Changes to a nanobody against the cysteine protease Prp

The target is Prp, the ribosomal processing cysteine protease, from Lactobacillales (possibly one domain of it).

Target sequence: MIQVTVHKKNQRIVSFEMTGHANYSEHGSDIVCAGVSALAITTVNSIEKLAGYQPFVEVDEVEGGYLYMEVVEDLTKEQELTTQILLNSLLLGLEDIQSEYQDFLAVTVA

Starting nanobody, the first baseline, numbered sequentially along the chain: QVQLQESGGGLVQPGGSLRLSCAASGTIVSKNVMGWYRQAPGKERELVASITRLGFPMYAESVEGRFTISRDNVKNTLYLQMNSLKPEDTAMYYCRDFRTKSWGQGTQVTVSS

Folding the sequences together gives this model.
């Protein structure tokens, strides 16, 4: 099962953390893993290209896989708006995948 | 040079508790994502818990509600509180610094009657 936790502070998304996508091999897991990975990678890249800064990113290829992204401090109003639109788009996409594939993806907002 | 030293493992009965410690040097636990992995004999290492730079924990489904990851930034030490231990928790437990890709040497946890 892929686990995604999205963390908020004052209704602002500040980070997301993903685990488990490399260890899953049941039917349907390849589709969910590909979809979750594409959404996550696109979101990180879109913050760089469209909001104009590099978020803090930690990736670990050890068993089970690991991806962490964290917003940075001191963003302009425009960077903040773009970042939050992109992160909320990611959350909506993950929740849509979870609604169809509940056995393969768990999304928590904390 | 990064050094991670785990301690606190041992033999415990089912339902028991242990607290693991990971003393770190050459890295600052509060500035990295830190984690605990475990490896049972004949199995691959698996992530048990992580804590982000912002202090948010995440747990493997198999341990959620029973284990708690924490850190002491003054002592530069990572902890894993393990409650309601089960025989399937028997493994070597390793501390991991995700930025430097460093491992400790491990501490053995054995849960048996």
């Amino acid at each position: 099962m892929i686990q995604v936790t999205v963390h908020k502070k004052n209704q602002r998304i500040v980070s997301f953390e993903m685990t488990g996508h490399a260890n899953y091999s049941e039917h349907g897991s390849d589709i969910v893993c590909a979809g979750v990975s594409a959404l996550a990678i696109t979101t990180v890249n879109s913050i760089e290209k469209l909001a104009g800064y590099q978020p803090f990113v930690e990736v670990d290829e050890v068993e089970g896989g690991y991806l962490y992204m964290e917003v940075v401090e001191d963003l302009t109003k425009e960077q903040e708006l773009t970042t939050q639109i992109l992160l909320n788009s990611l959350l909506l996409g993950l929740e849509d995948i979870q609604s169809e594939y509940q056995d393969f993806l768990a999304v928590t907002v904390a | 040079q990064v050094q991670l030293q785990e301690s606190g493992g041992g033999l415990v009965q089912p339902g028991g508790s242990l607290r693991l410690s990971c003393a770190a040097s050459g890295t600052i636990v509060s500035k990295n994502v830190m984690g605990w992995y475990r490896q049972a004999p004949g199995k691959e290492r698996e992530l048990v818990a992580s804590i982000t730079r912002l202090g948010f924990p995440m747990y493997a489904e198999s341990v959620e509600g029973r284990f708690t990851i924490s850190r002491d930034n003054v002592k530069n030490t990572l902890y894993l509180q393990m409650n309601s231990l089960k025989p399937e928790d028997t493994a070597m437990y390793y501390c991991r610094d995700f930025r430097t890709k460093s491992w400790g040497q491990g501490t053995q946890v054995t849960v048996s009657s």

Every structure and every binding effect described here comes from computation; none has been measured in a laboratory.

What happens when F98, in the binder's CDR3, becomes tyrosine, F98Y?

Prediction: The change is expected to be harmless, leaving affinity about where it was, so the baseline stays as it is. F98 lies against the target's D60 and Y66, and Y98 does the same. The likely reason is that both side chains are aromatic and similar in size, so the added hydroxyl alters little here.

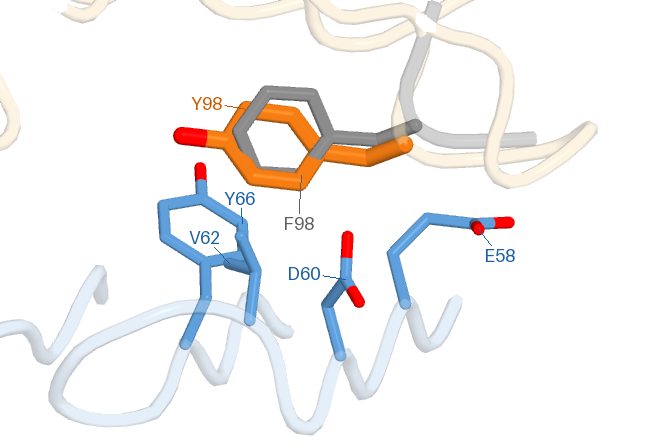
F98Y beside target residues E58, D60, V62 and Y66, with the old side chain in gray, the new one in orange and the target in blue. Dashes in these pictures mark polar contacts in a single prediction; the text counts only contacts that most of the models share.

What does R96L do, swapping a charged CDR3 residue for a greasy one?

Prediction: Computed binding goes down, and the baseline is kept. R96 forms a salt bridge with the target's D60, whereas L96 has no lasting contact with the target. Leucine carries no charge, so it probably leaves the acidic D60 without its partner.

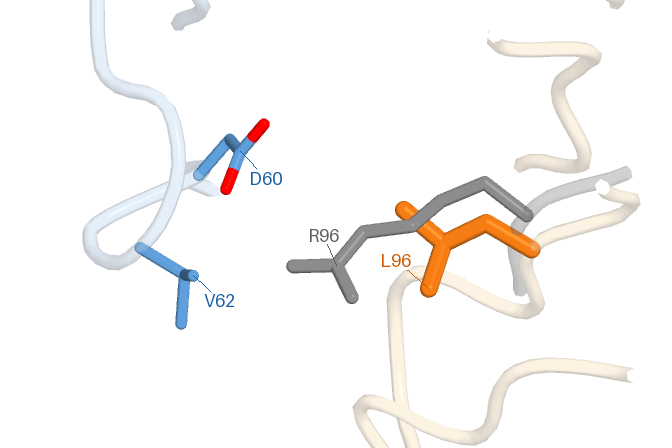
R96L, with target residues D60 and V62.

Can V33, in CDR1, be enlarged to phenylalanine, V33F?

Prediction: This mutant is predicted to be very harmful, and V33 remains in the baseline. The valine rests against two target tyrosines, Y66 and Y68. With F33 the model can no longer place the binder dependably, so there are no new contacts to compare. Phenylalanine is much larger than valine, and its bulk may simply not fit at this spot.

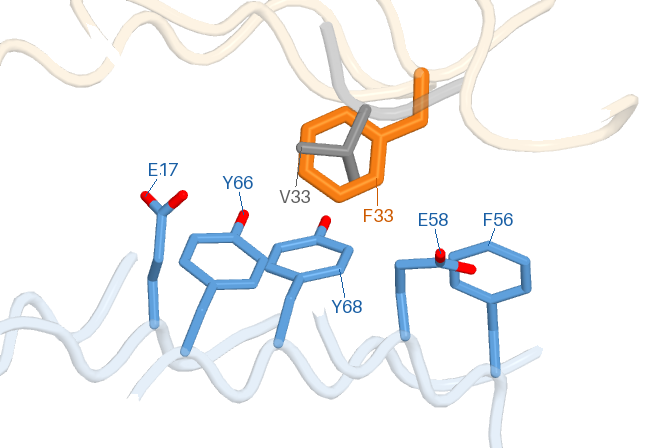
V33F, with target residues E17, F56, E58, Y66 and Y68.

How does the baseline respond to T52N, a change in CDR2?

Prediction: It is expected to reduce affinity, and T52 is retained. Before the change, the threonine touches the target's Y68; afterwards, the asparagine touches it too. The listed contacts therefore don't explain the loss, and the cause stays open.

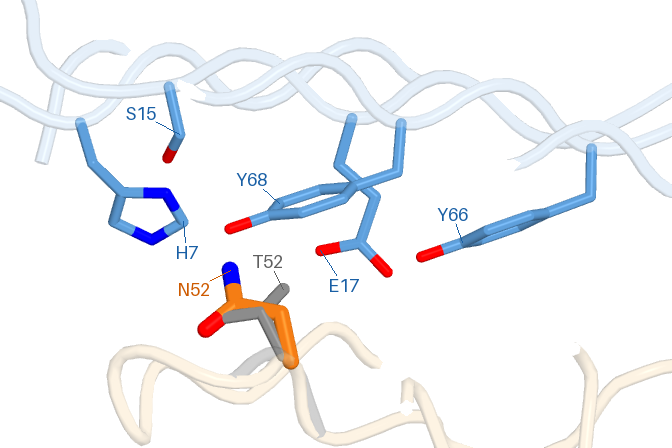
T52N, with target residues H7, S15, E17, Y66 and Y68.

What if R99, in CDR3, is replaced by histidine, R99H?

Prediction: Computed binding goes up, and R99H joins the baseline. R99 reaches the target's E58 only through a hydrogen bond from its own backbone. H99 hydrogen-bonds to E58 with its side chain and also packs against it. The gain may come from putting a polar side chain to work on an acidic residue that the arginine side chain was not using.

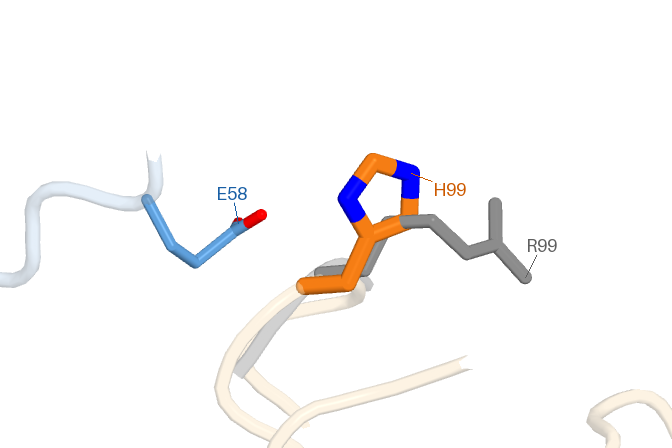
R99H, with target residue E58.

With H99 in place, is lysine tolerated at position 98, F98K?

Prediction: No, the change is predicted to be harmful, and F98 stays in the baseline. K98 still lies against the target's D60 and Y66, and it even adds a salt bridge with D60. That extra attraction evidently isn't enough in the model. One plausible reason is that a charged side chain pays a price for being taken out of water, which the uncharged phenylalanine avoids.

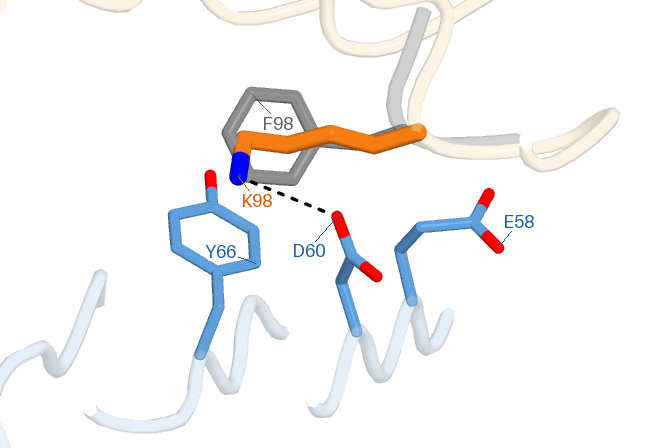
F98K, with target residues E58, D60 and Y66.

Does CDR2 need its arginine at position 53, or will valine do, as in R53V?

Prediction: A large drop in affinity is expected, so R53 is kept. The arginine packs on the target's F56 and forms a salt bridge with E70. Once valine replaces it, the modelled complex has no reliable arrangement. Valine is uncharged and cannot pair with E70, which probably accounts for at least part of the damage.

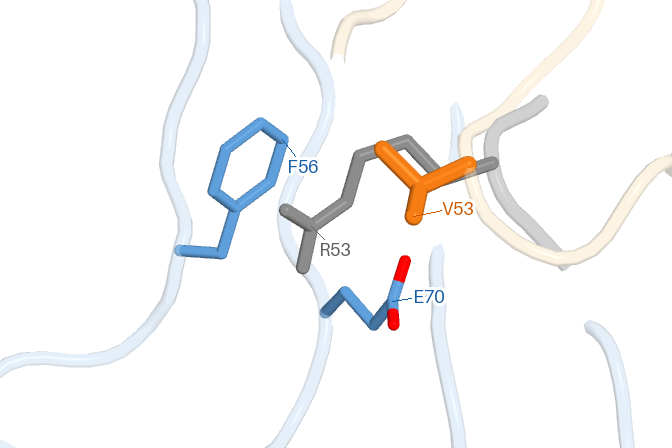
R53V, with target residues F56 and E70.

What becomes of binding if V33 turns polar instead of large, V33N?

Prediction: The mutant is predicted to be very helpful, and V33N is carried forward alongside R99H. V33 only packs on the target's Y66 and Y68. N33 keeps both of those contacts and adds hydrogen bonds to E58 and Y66. Elsewhere in the binder, R53 now also touches Y68, and R96 touches V62. Asparagine can hydrogen-bond through its side chain where valine cannot, which is a likely source of the improvement.

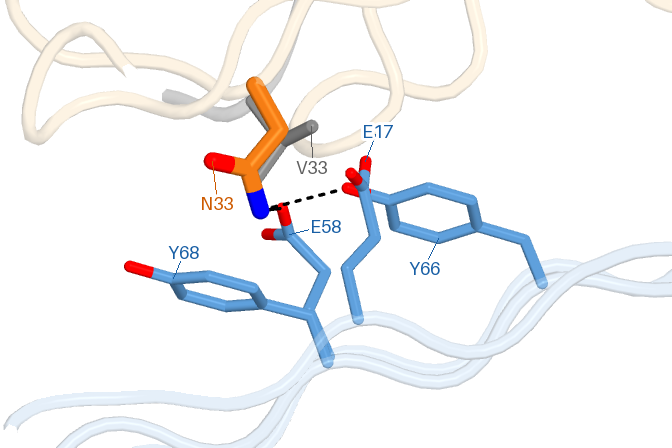
V33N, with target residues E17, E58, Y66 and Y68.

Must position 98 be aromatic, or can it be the smaller F98V?

Prediction: Affinity is expected to hold about level, and the baseline is unchanged. V98 still meets the target's D60 and Y66. Around it, K101 trades its packing on D60 for a salt bridge with the same residue, while N33 stops packing on Y66 and R96 loses V62. These gains and losses may roughly cancel. The result also suggests that an uncharged side chain matters more here than an aromatic one.

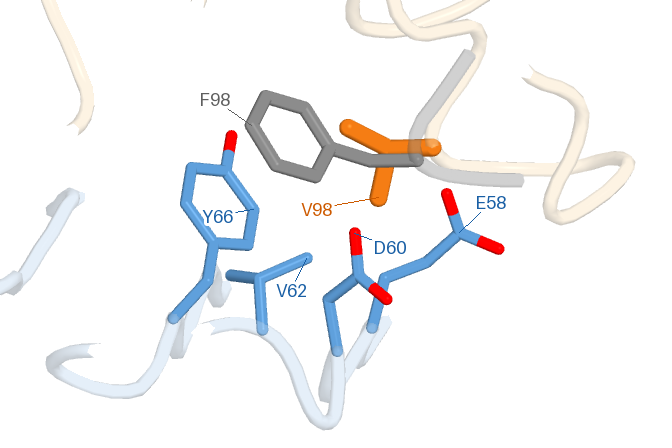
F98V, with target residues E58, D60, V62 and Y66.

What does K101Y do near the end of CDR3?

Prediction: It is predicted to be strongly harmful, so K101 remains. In the baseline the lysine packs on the target's D60. Y101 instead uses its side chain to hydrogen-bond to the backbone of V59, and W103 picks up a contact with E63. Against that, N33 no longer packs on Y66, Y37 loses V62 and R53 loses Y68. Tyrosine also lacks the positive charge that suits an acidic neighbor like D60, which may contribute.

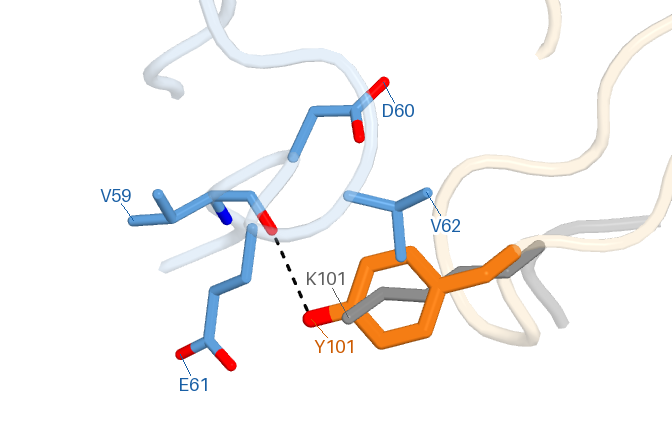
K101Y, with target residues V59, D60, E61 and V62.

Could R53 carry the opposite charge, R53E?

Prediction: Computed binding goes down sharply, and the arginine stays. In the current baseline R53 packs on the target's F56 and Y68 and forms its salt bridge with E70. For E53 the model finds no trustworthy way to dock the binder. Glutamate and E70 are both negative, so repulsion is the probable cause.

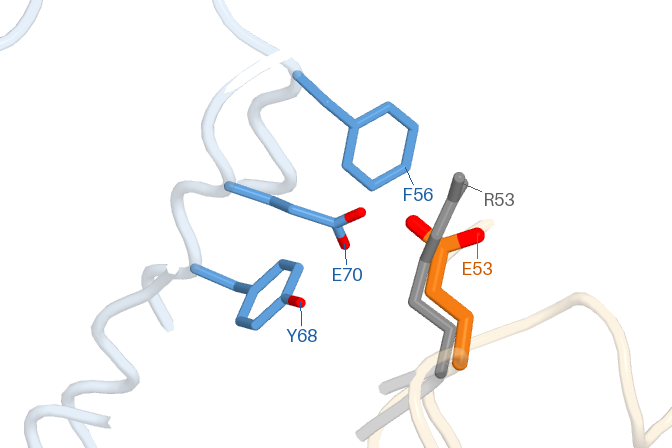
R53E, with target residues F56, Y68 and E70.

Is the hydroxyl of Y59, in CDR2, needed, or does Y59F serve as well?

Prediction: The change looks harmless, with no real shift in computed affinity, and Y59 is kept. Both residues make the same contact, a hydrogen bond from the binder's backbone to the target's Q3. Since the side chain isn't involved in that bond, removing its hydroxyl would be expected to matter little.

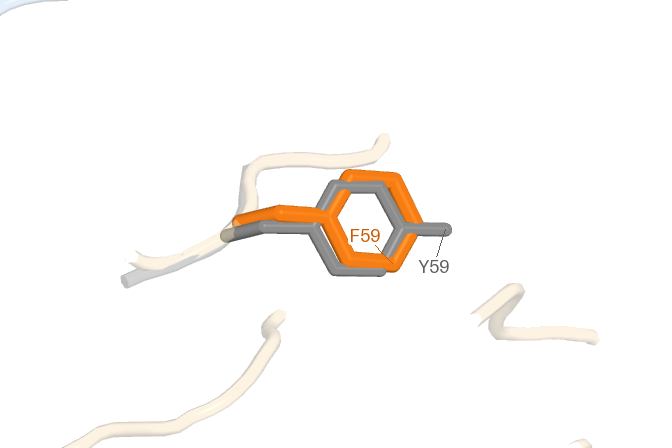
Y59F, where no target residue is close enough to be drawn.

Would a large aromatic residue at position 53, R53W, make better use of the nearby rings?

Prediction: It is expected to reduce affinity severely, and R53 is retained. The arginine combines packing on the target's F56 and Y68 with a salt bridge to E70. The tryptophan mutant gives no dependable complex in the model. Tryptophan is aromatic but uncharged, so it likely fails to satisfy E70 whatever it might offer the rings.

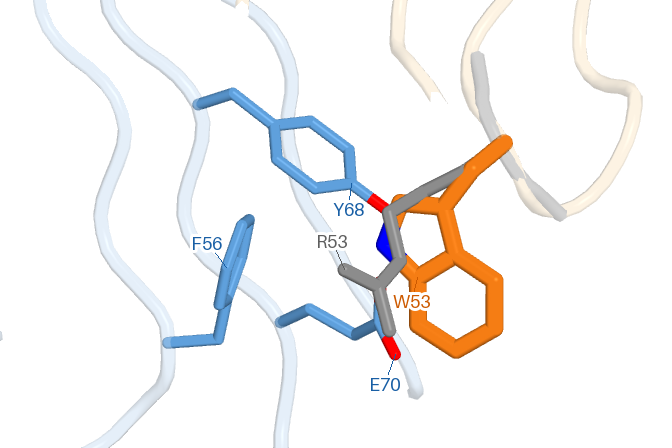
R53W, laid onto the earlier design's pose, with target residues F56, Y68 and E70.

Now that position 33 is asparagine, how does phenylalanine fare there, N33F?

Prediction: Very harmful, according to the model, and N33 stays. The asparagine hydrogen-bonds to the target's E58 and Y66 while packing on Y66 and Y68. With F33 the binder again has no well-defined place on the target. Phenylalanine is bulkier and cannot form side-chain hydrogen bonds, and either difference could be to blame.

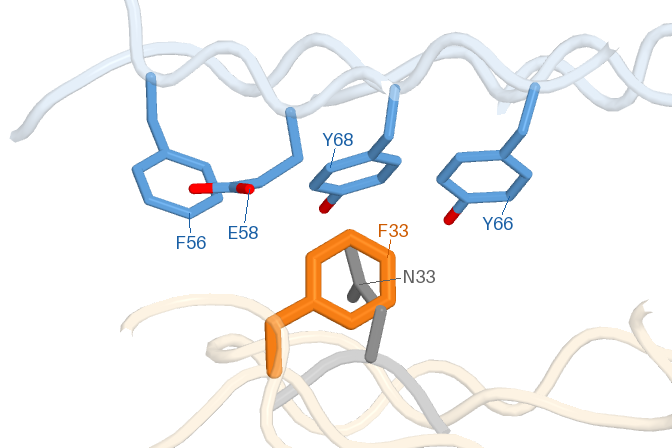
N33F, with target residues F56, E58, Y66 and Y68.

What does F98Y do when tried on a baseline that now holds N33 and H99?

Prediction: This time the change is predicted to be helpful, and F98Y is carried forward with V33N and R99H. Y98 keeps the contacts with the target's D60 and Y66 and adds one with V62, while R45 gains E63. There are losses too: N33 gives up its hydrogen bond to Y66, M58 its contact with T5, and K101 its contact with D60. Tyrosine pairs an aromatic ring with a polar hydroxyl, which may suit a site that is part greasy and part acidic. Why the same change was neutral on the starting design is not settled by the contacts.

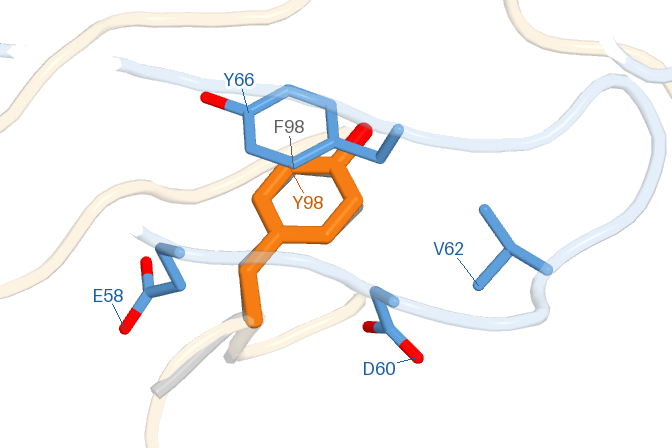
F98Y on the later baseline, with target residues E58, D60, V62 and Y66.

Is any positive charge enough at position 53, as in R53K?

Prediction: Not quite: computed binding goes down, though less drastically than with valine, glutamate or tryptophan, and R53 is kept. K53 retains everything listed for the arginine, namely packing on the target's F56 and Y68 and the salt bridge with E70. N33 even regains its hydrogen bond to Y66. The contacts therefore don't explain the loss, although arginine's larger charged group may be the better match.

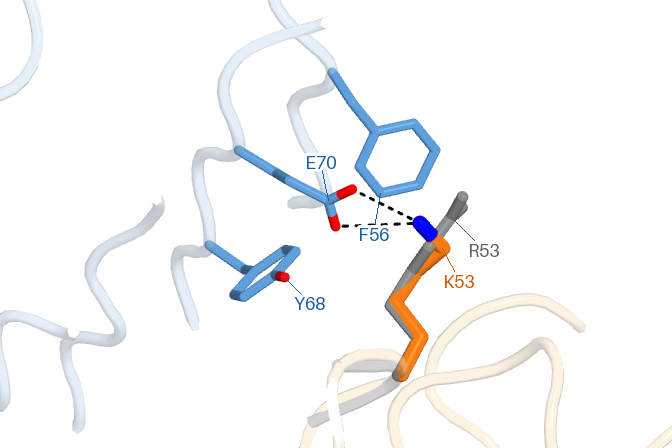
R53K, with target residues F56, Y68 and E70.

Can T52 be replaced by a long, charged residue, T52R?

Prediction: The mutant is predicted to be highly harmful, and T52 remains in the baseline. The threonine packs on the target's E17 and Y68. The arginine version leaves the model without a consistent binding arrangement. Charge alone would seem to favor arginine near E17, so its much greater size is the likelier problem.

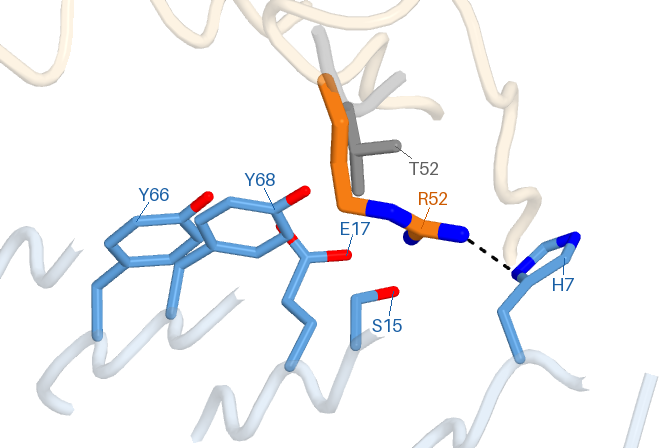
T52R, with target residues H7, S15, E17, Y66 and Y68.

What if Y98 becomes acidic, Y98E?

Prediction: A steep fall in affinity is expected, and Y98 is kept. The tyrosine touches the target's D60, V62 and Y66. No reliable complex is modelled for E98. A negative side chain beside the negative D60 should be repelled, which fits the result.

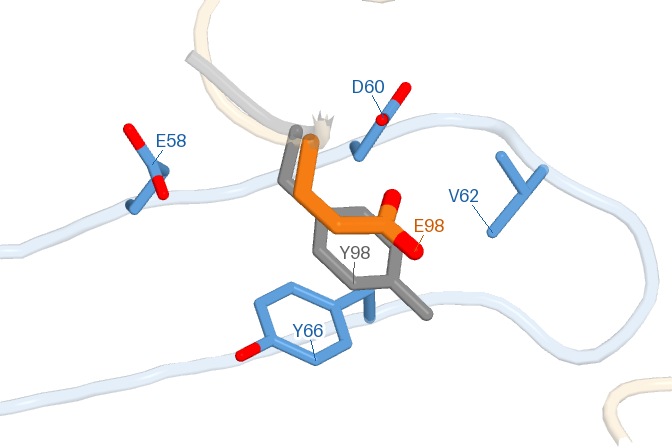
Y98E, laid onto the earlier design's pose, with target residues E58, D60, V62 and Y66.

How does S50, in CDR2, take to becoming glutamate, S50E?

Prediction: Badly: the change is predicted to be very harmful, and the serine stays. S50 makes a hydrogen bond to the target's E17. With E50, the model cannot settle where the binder sits. Two negative side chains facing the same small area would repel each other, a reasonable explanation here.

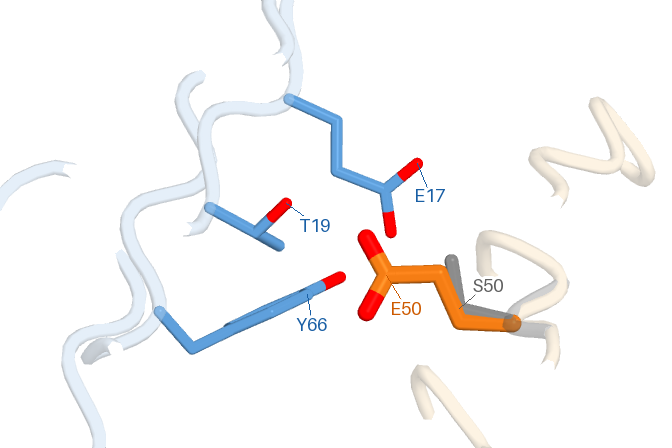
S50E, laid onto the earlier design's pose, with target residues E17, T19 and Y66.

Which design comes out best overall?

Prediction: The baseline carrying V33N, F98Y and R99H does, and it is expected to bind far better than the starting nanobody. V33N brings the largest single gain.

Final nanobody: QVQLQESGGGLVQPGGSLRLSCAASGTIVSKNNMGWYRQAPGKERELVASITRLGFPMYAESVEGRFTISRDNVKNTLYLQMNSLKPEDTAMYYCRDYHTKSWGQGTQVTVSS

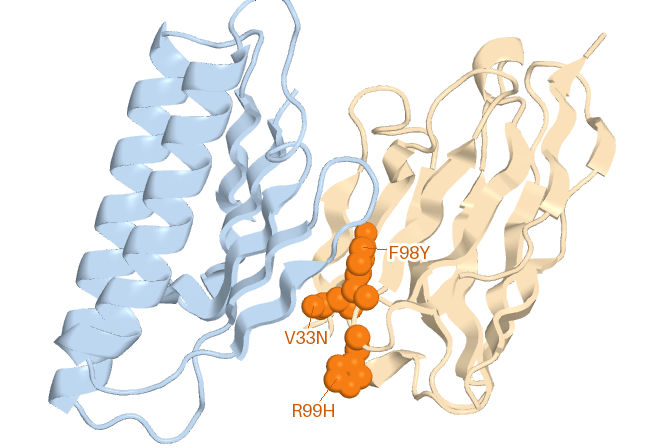
The whole final complex, with the target in pale blue, the binder in pale orange and the side chains that differ from the start as orange spheres.

What does this target want from a binder?

Prediction: The predictions favor a binder that answers the target's acidic residues while fitting closely around its aromatic ones. At position 53 they favor arginine, which packs on F56 and Y68 and pairs with E70; lysine is a weaker substitute, and valine, tryptophan and glutamate are all to be avoided. At 96, arginine is preferred over leucine for its salt bridge with D60. K101 is also worth keeping, though only tyrosine was tried in its place.

Position 33 favors a modest polar side chain, since asparagine can reach E58 while packing on Y66 and Y68. Phenylalanine fails there on both baselines tried. Position 98 favors an uncharged side chain: phenylalanine and valine are serviceable, and tyrosine is better once N33 and H99 are present, though which of those two matters is untested. Lysine and glutamate both do harm. Histidine at 99 is preferred over arginine because its side chain engages E58.

Near E17, the predictions favor small residues, serine at 50 and threonine at 52. Glutamate at 50 and arginine at 52 are strongly disfavored, and even asparagine at 52 costs affinity for reasons the contacts don't show. Position 59 is more forgiving, since its bond to Q3 comes from the backbone and phenylalanine does as well as tyrosine. In general, it pays to avoid adding negative charge beside E17, D60 or E70, and to avoid bulk where a small side chain already fits.